Researcher: The binder covers a patch of helices, loops and strand, nonpolar with charged residues among them, on a CobQ/CobB/MinD/ParA nucleotide binding domain-containing protein from an unclassified Pyrobaculum.

The target sequence is MAVLVTSLDGGVGKTTLAAAMAYHAAVDRGQPALLIDADWEKAELSQLARAEHGPGWLSPFLTGEEPRVHKIRDSLYLVPGYDAAEAYQSYDFQISELEKALEAWVEGLPAFAASRGLPPAAIIDTTPTLRLSFLTRLKEKGVRIVFVADVRAVSRVSDIKAEQYASYFRLADAVVVNHTSFFARNAAPYTIRRVPTPKDLHWEAVAKAIIRNRHNRKTVEALLHKVFPAP

The starting 82-residue minibinder is SLERAKEALRKARRRGASAEVIYVAFVLFLFYDDEEIKKFLKDLEEEIEELEEKIKDDPDEDDVEELKEMKKESEQLEEVLQ

In silico complex, binder last:
């Protein structure tokens, strides 16, 4: 079982939502989970988790090395994405090659988890550069798609960009609207209210900041019930 | 429909609506039919009334500010949806 968290824009709170989802699953539900940093533009989740540099999810395709998995909490394990970010930044892999590698990785996820004694349930934080056709193929393989949008970013889009947003909104299993101050629950079934940024940018502090808000906690609970159900 | 959603987005911008109202107008026409939009507006009015009653019994500075924003955004949304 896998849920993929993505967006069209950077800076929309995609990674903080993925961290909050992981925290709620592992800590509040006691549900063992794999957290995968597939954001090859920033590897932000790996940095927030203070993972050491080394082999990540892309390394089997680069060098044949297995990923170094980091236990970041009881019942929660991180597969870092520094290798994919370095490969992207150095132009060693094009976006299409990274998408193919990620697709192969997702297909192999049950075998990987079994061989390592790891949870077969994964939350995958991704780059905002993923193509609609790629996400469609992942969804056909049973991956659930969570699409994150920022209210301000959507409010300023051109007609062309609005069409892109509409296409991703329709594809996604859940749309999450971040940084809201409006109580329009029926129009946006998953909303995350803006919260103060923690001084120490650690993944757990970031996740707790989201979940401490009562509205946000209910949203994360409902979201996980839909896209990451407990066994 | 997408065409109605794009028109709603442009109309909300022309009226100087907040980012959240522009977004909500876009989503309502993208995903919901006229009956669902009507229900959304009714539910929003009920939420405003509930907060008004809460404030009468227990005035709270955050709730008062929230009510002010909700009323402003509700009025903007109604103008866009006309």
């Amino acid at each position: 079982m896998a849920v993929l968290v993505t967006s069209l824009d950077g800076g929309v709170g995609k990674t903080t939502l993925a961290a909050a989802m992981a925290y709620h699953a592992a800590v509040d539900r006691g549900q063992p989970a794999l957290l995968i940093d597939a954001d090859w533009e920033k590897a932000e989740l790996s940095q927030l988790a203070r993972a050491e540099h080394g082999p990540g999810w892309l390394s089997p395709f680069l060098t044949g090395e297995e990923p170094r998995v980091h236990k970041i909490r009881d019942s929660l394990y991180l597969v870092p994405g520094y290798d994919a970010a370095e490969a992207y930044q150095s132009y060693d892999f094009q976006i299409s090659e990274l998408e193919k590698a990620l697709e192969a990785w997702v297909e192999g996820l049950p075998a990987f988890a079994a061989s390592r004694g790891l949870p077969p349930a994964a939350i995958i934080d991704t780059t905002p550069t993923l193509r609609l056709s790629f996400l469609t193929r992942l969804k056909e393989k049973g991956v659930r798609i969570v699409f994150v949008a920022d209210v301000r970013a959507v409010s300023r889009v051109s007609d062309i960009k609005a069409e892109q947003y509409a296409s991703y909104f329709r594809l996604a299993d859940a749309v999450v609207v971040n940084h809201t101050s409006f109580f329009a629950r029926n129009a946006a079934p998953y909303t995350i209210r803006r919260v103060p940024t923690p001084k120490d940018l650690h993944w757990e502090a970031v996740a707790k900041a989201i979940i401490r808000n009562r509205h946000n906690r209910k949203t994360v609970e409902a979201l996980l019930h839909k896209v990451f159900p407990a066994p | 429909s997408l065409e109605r959603a794009k028109e709603a987005l442009r109309k909300a911008r022309r009226r100087g609506a907040s980012a959240e109202v522009i977004y909500v107008a876009f989503v309502l026409f993208l995903f919901y039919d006229d009956e669902e939009i009507k229900k959304f507006l009714k539910d929003l009015e009920e939420e405003i009334e509930e907060l008004e009653e809460k404030i009468k019994d227990d005035p709270d500075e955050d709730d008062v500010e929230e009510l002010k924003e909700m009323k402003k955004e509700s009025e903007q949304l109604e103008e866009v949806l006309q």

How do they meet?

Modeller: All structures and binding effects here are computed, not measured. The binder's second helix lies along the target's Val151, Val154, Phe169 and Ala187. Its first helix forms salt bridges with target Asp159 and Glu163, and its third with Arg185.

Researcher: What does L28F, in the second helix, do?

Modeller: The modelled interface is essentially unchanged. Leucine only grazes target Ala187, while phenylalanine rests against it, and binder Met70 reaches target Phe182. The extra contact brings no clear benefit, so the parent sequence stays.

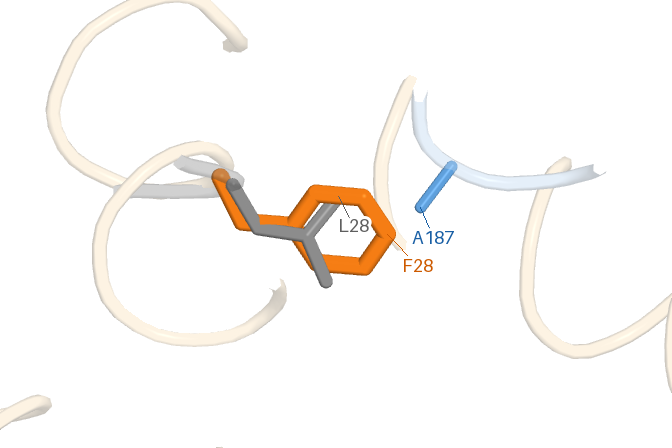
L28F beside target Ala187, with the old side chain gray, the new one orange and target residues blue. Throughout, dashed lines are the polar contacts of just the one model drawn; the text follows the consensus of the predictions, so the two can differ.

Researcher: And F26M, in the same helix?

Modeller: The modelled interface deteriorates. Phe26 lies against target Val154, Ala162 and Phe169, whereas the methionine design cannot be placed reliably. A flexible chain may fill this nonpolar site less well than a rigid ring.

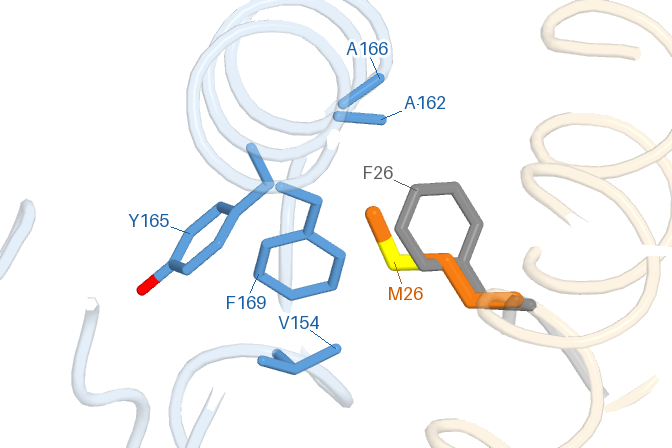
F26M with target Val154, Ala162 and Phe169.

Researcher: What about L30R, one turn along?

Modeller: It makes the modelled interface deteriorate. Leu30 covers target Ala166 and Phe169; with arginine, the binder's position becomes uncertain. A positive charge probably suits this greasy spot poorly, especially near target Arg170.

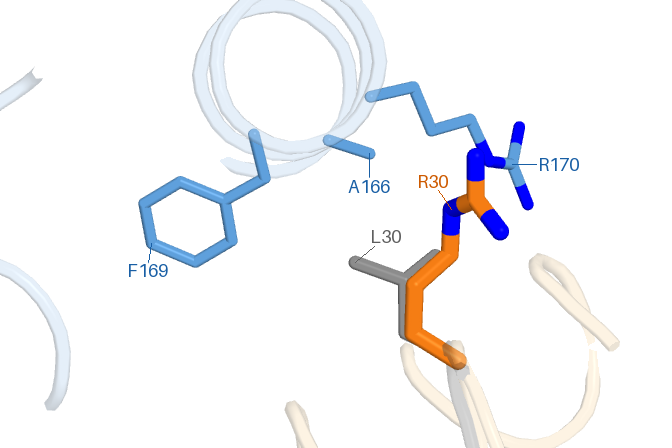
L30R, laid onto the earlier design's pose, with target Ala166, Phe169 and Arg170.

Researcher: How does I22D, earlier in that helix, fare?

Modeller: The modelled interface holds about level. Aspartate keeps isoleucine's contact with target Ser155 and adds a hydrogen bond, while neighbouring contacts rearrange. The position seems to accept either chemistry, and the parent sequence keeps Ile22.

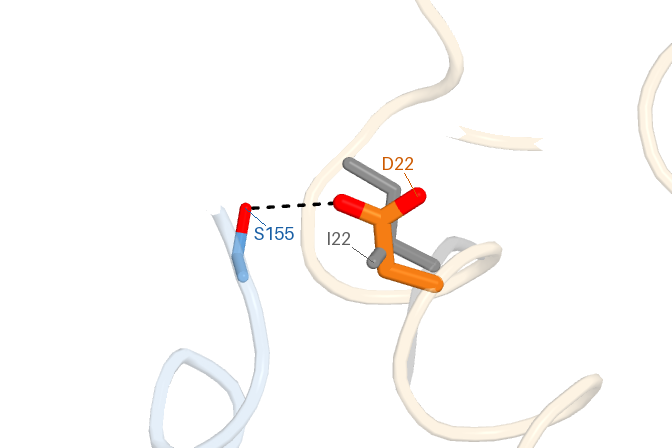
I22D beside target Ser155.

Researcher: And Y32T, in the loop after it?

Modeller: There is little change in the modelled interface. Tyrosine touches target Ala187 and threonine makes no lasting contact, so that touch appears dispensable here. Tyr32 stays.

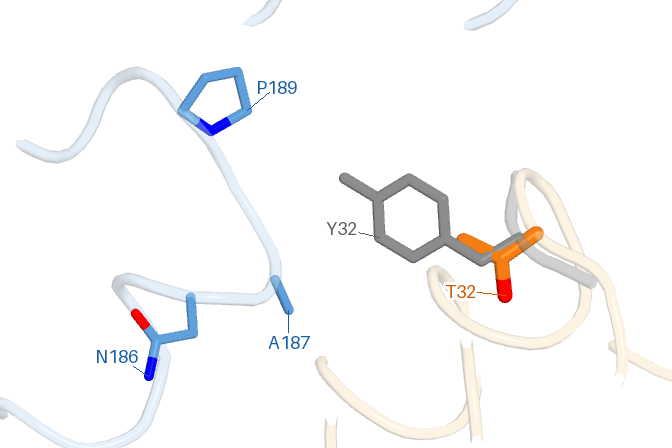
Y32T with target Asn186, Ala187 and Pro189.

Researcher: What happens with E66K, in the fourth helix?

Modeller: The modelled interface improves greatly. Glutamate has no persistent partner, but lysine lies against target Phe182. Binder Met70 joins it there, although Leu30 loses target Phe169. Lysine's long hydrocarbon stem and positive tip plausibly suit an aromatic ring. This design becomes the parent sequence.

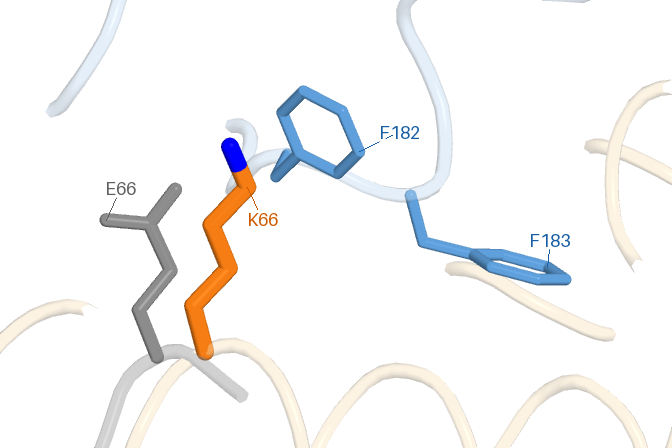
E66K with target Phe182 and Phe183.

Researcher: And E69F, a turn further on?

Modeller: Here the modelled interface deteriorates. Phenylalanine reaches target Phe182, which glutamate does not, but binder Glu20 loses its hydrogen bond to the target's Ala184 backbone and Val21 leaves target Phe183. The new contact may come at their expense.

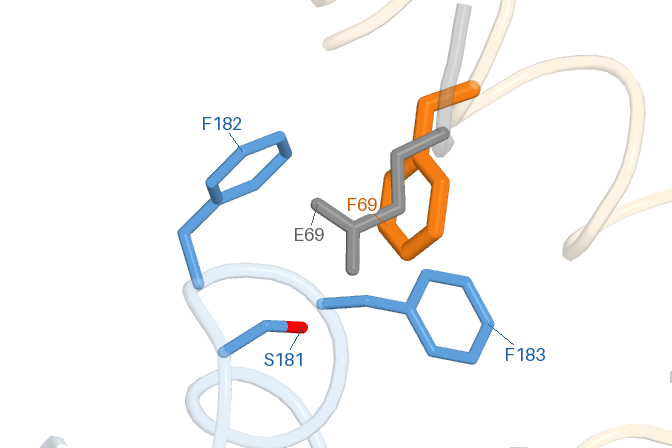
E69F with target Ser181, Phe182 and Phe183.

Researcher: What about E20R, F40Y and S74D, across three helices?

Modeller: Together they make the modelled interface deteriorate. Glu20 hydrogen-bonds to target Ser181 and the Ala184 backbone, while arginine merely touches Ala184. Tyr40 trades contact with target Asn186 for a hydrogen bond to Arg185, and Asp74 loses serine's faint contact with Phe183. The lost Glu20 bonds are a plausible cause, though no mutation is isolated.

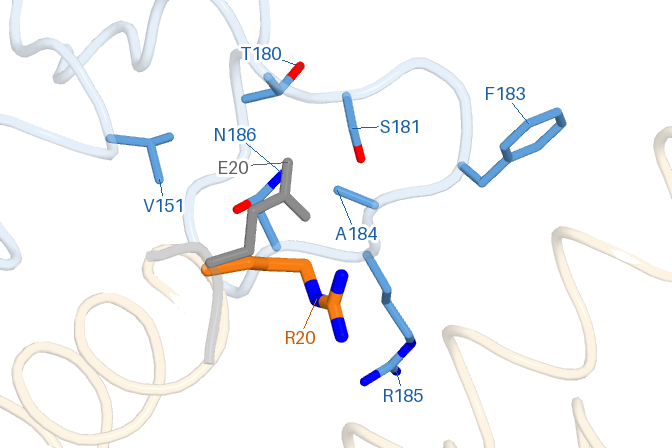
E20R with target Ser181, Phe183 and Ala184.

Researcher: And Y23L, V24R and S74W?

Modeller: The modelled interface deteriorates with this set. Leu23 exchanges target Phe169 for Val151, Arg24 abandons valine's seat on Phe183, Ala184 and Ala187 for Phe182 and Pro189, and Trp74 finds no stable partner. Arginine may be too long for that seat, but the effects cannot be separated.

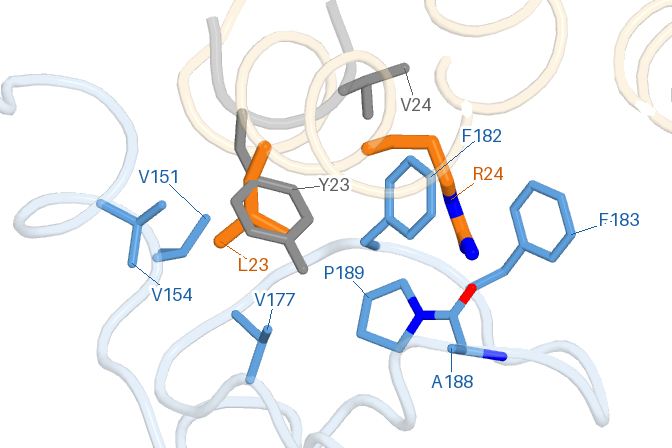
Y23L and V24R with target Val151, Val154, Phe182 and Pro189.

Researcher: How about A19L, V21I and K66E?

Modeller: The modelled interface deteriorates sharply. In the parent sequence, Ala19 touches target Arg152, Val21 touches Phe183 and Lys66 touches Phe182; this design has no dependable binding arrangement. Undoing the helpful lysine probably contributes, and the second-helix mutations may too.

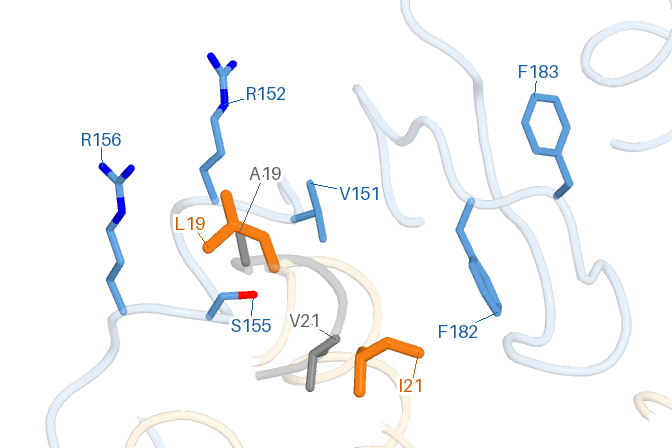
A19L and V21I with target Arg152, Ser155 and Phe183.

Researcher: What does Y23V do alone?

Modeller: The modelled interface improves. Tyrosine touches target Val154, Phe169 and Val177; valine gives up Phe169 and adds Val151 and Ser155. Binder Val27 now reaches Phe169, and both Val24 and Val27 meet target Pro189, although a few contacts elsewhere go. Removing the ring may let the helix settle more snugly. Val23 enters the parent sequence.

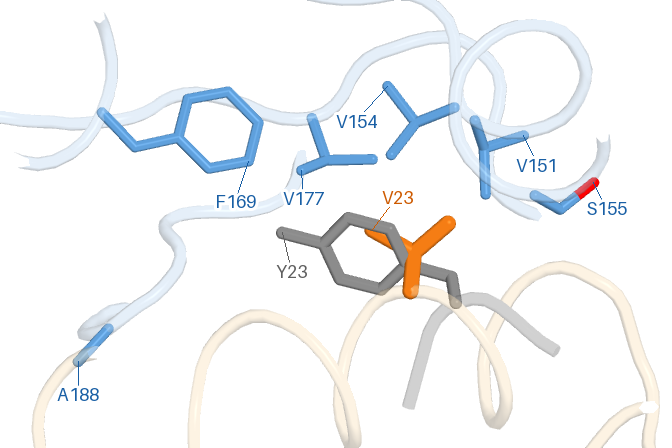
Y23V with target Val151, Val154, Ser155 and Val177.

Researcher: And E20D, V27L and E69D?

Modeller: That combination makes the modelled interface deteriorate. The shorter Asp20 still hydrogen-bonds to target Ser181 but loses the bond to its backbone. Leu27 moves from target Phe169, Ala188 and Pro189 to Val177 and Ala187, and position 69 still has no regular partner. The binder also shifts, so blame is hard to assign.

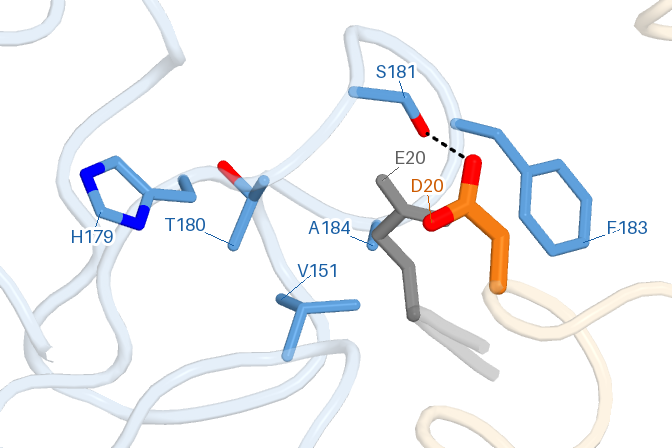
E20D with target Thr180 and Ser181.

Researcher: What about F26W, F31Y and Y32A?

Modeller: The modelled interface deteriorates substantially. Trp26 adds target Val154 and Ala166 to its contacts. Tyr31 hydrogen-bonds to the target's Phe169 backbone but no longer nestles against Phe169 or Arg170, and Ala32 loses tyrosine's contact with Ala188. Altered aromatic packing may be responsible, though the contacts do not explain so large a drop.

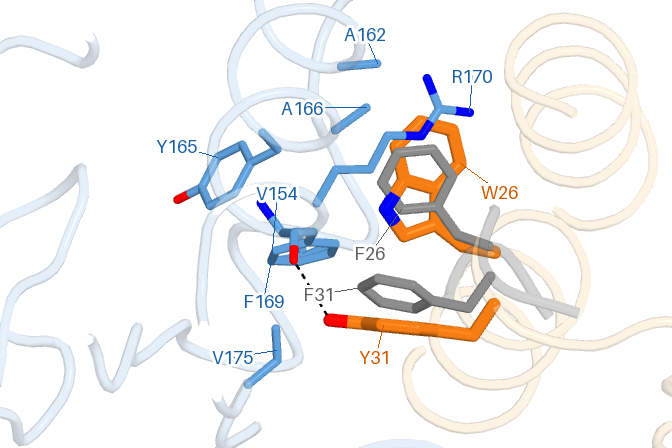
F26W and F31Y with target Ala162, Phe169 and Val175.

Researcher: And R13K, in the first helix?

Modeller: Despite the conserved charge, the modelled interface deteriorates. Arginine hydrogen-bonds to the target backbone at Ser155 and Val157, while lysine keeps only the Val157 bond. Arginine's broad guanidinium group probably bridges these carbonyls better.

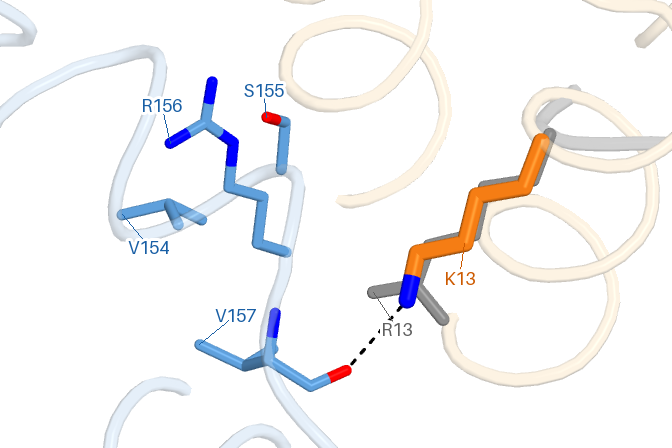
R13K with target Ser155, Arg156 and Val157.

Researcher: What comes of K6L, E69D and E73N?

Modeller: With these, the modelled interface improves. Leu6 replaces lysine's salt bridge to target Glu163 with simple packing, Asp69 makes no sustained contact, and Asn73 touches target Phe183 where glutamate touched Phe182. Binder Glu20 and Val21 also gain Phe183, while Val23 loses target Val177 and Phe26 loses Phe169. Closer wrapping of Phe183 may explain the gain, but no single mutation can be credited. All three join the parent sequence.

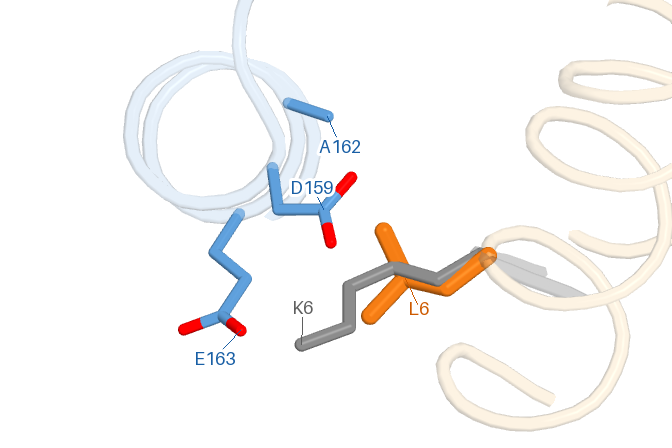
K6L with target Asp159, Ala162 and Glu163.

Researcher: And A19P, near the start of the second helix?

Modeller: The modelled interface stays much the same. Both residues only brush target Val151 and Ser155, and proline is often tolerated in a helix's first turn. Ala19 remains.

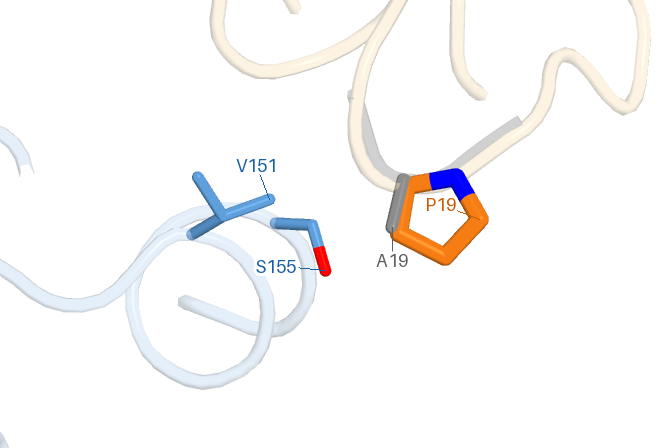
A19P with target Val151 and Ser155.

Researcher: What about V24L, F31H and S74R?

Modeller: The modelled interface deteriorates. Leu24 leaves target Phe183, Ala184 and Ala187 for Phe182 and Pro189. His31 hydrogen-bonds to the target's Phe169 backbone but loses Val175, Ala188 and Pro189, and Arg74 has no consistent partner. The binder shifts, taking Glu20 and Val21 off Phe183. As with arginine earlier, extra bulk at position 24 may be the trouble, though neither appears alone.

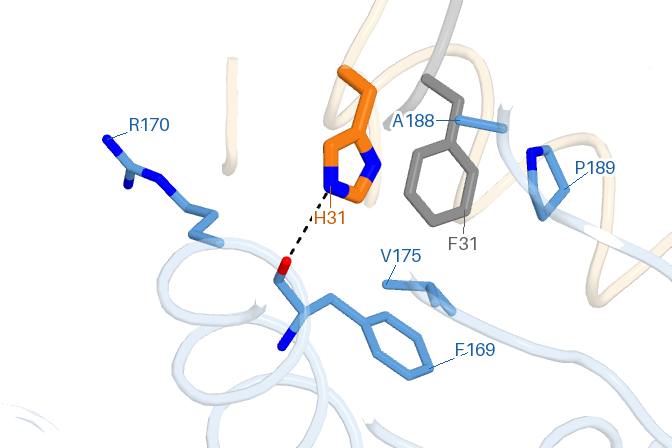
F31H with target Phe169, Val175, Ala188 and Pro189.

Researcher: Which design is best overall?

Modeller: The one carrying K6L, Y23V, E66K, E69D and E73N. Its modelled interface improves greatly on the starting one and is predicted with confidence.

Its sequence is SLERALEALRKARRRGASAEVIVVAFVLFLFYDDEEIKKFLKDLEEEIEELEEKIKDDPDEDDVEKLKDMKKNSEQLEEVLQ

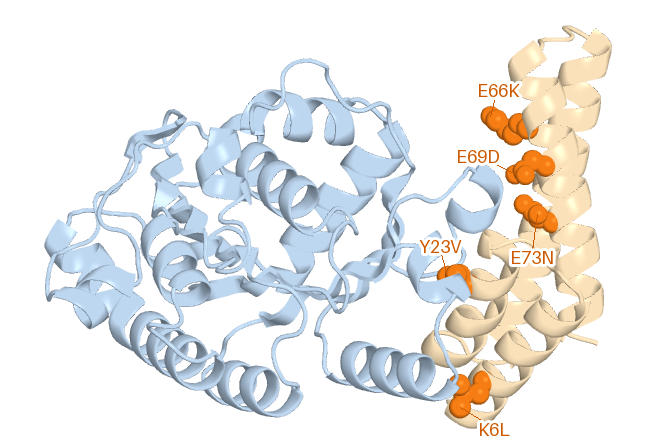
The final complex, with the target pale blue, the binder pale orange and side chains that differ from the start as orange spheres.

Researcher: So what does this target want from a binder?

Modeller: The predictions favor a nonpolar face on the binder's second helix: compact valine at 23 against target Val151 and Val154, phenylalanine at 26 against Val154 and Ala162, and leucine at 30 against Ala166 and Phe169. They also favor covering target Phe182 and Phe183 with the fourth helix, most clearly through Lys66, alongside Met70. Arg13 supplies hydrogen bonds to the target backbone, and the best design keeps salt bridges from Arg10 to target Asp159 and from Glu47 to Arg185.

Evidence from combined mutations, which is less certain, supports keeping Glu20 for target Ser181, a small valine at 24 and phenylalanine at 31. The predictions argue against lysine at 13, methionine at 26, arginine at 30, glutamate at 66 and phenylalanine at 69, and against assuming that a bigger side chain helps simply because it touches more of the target.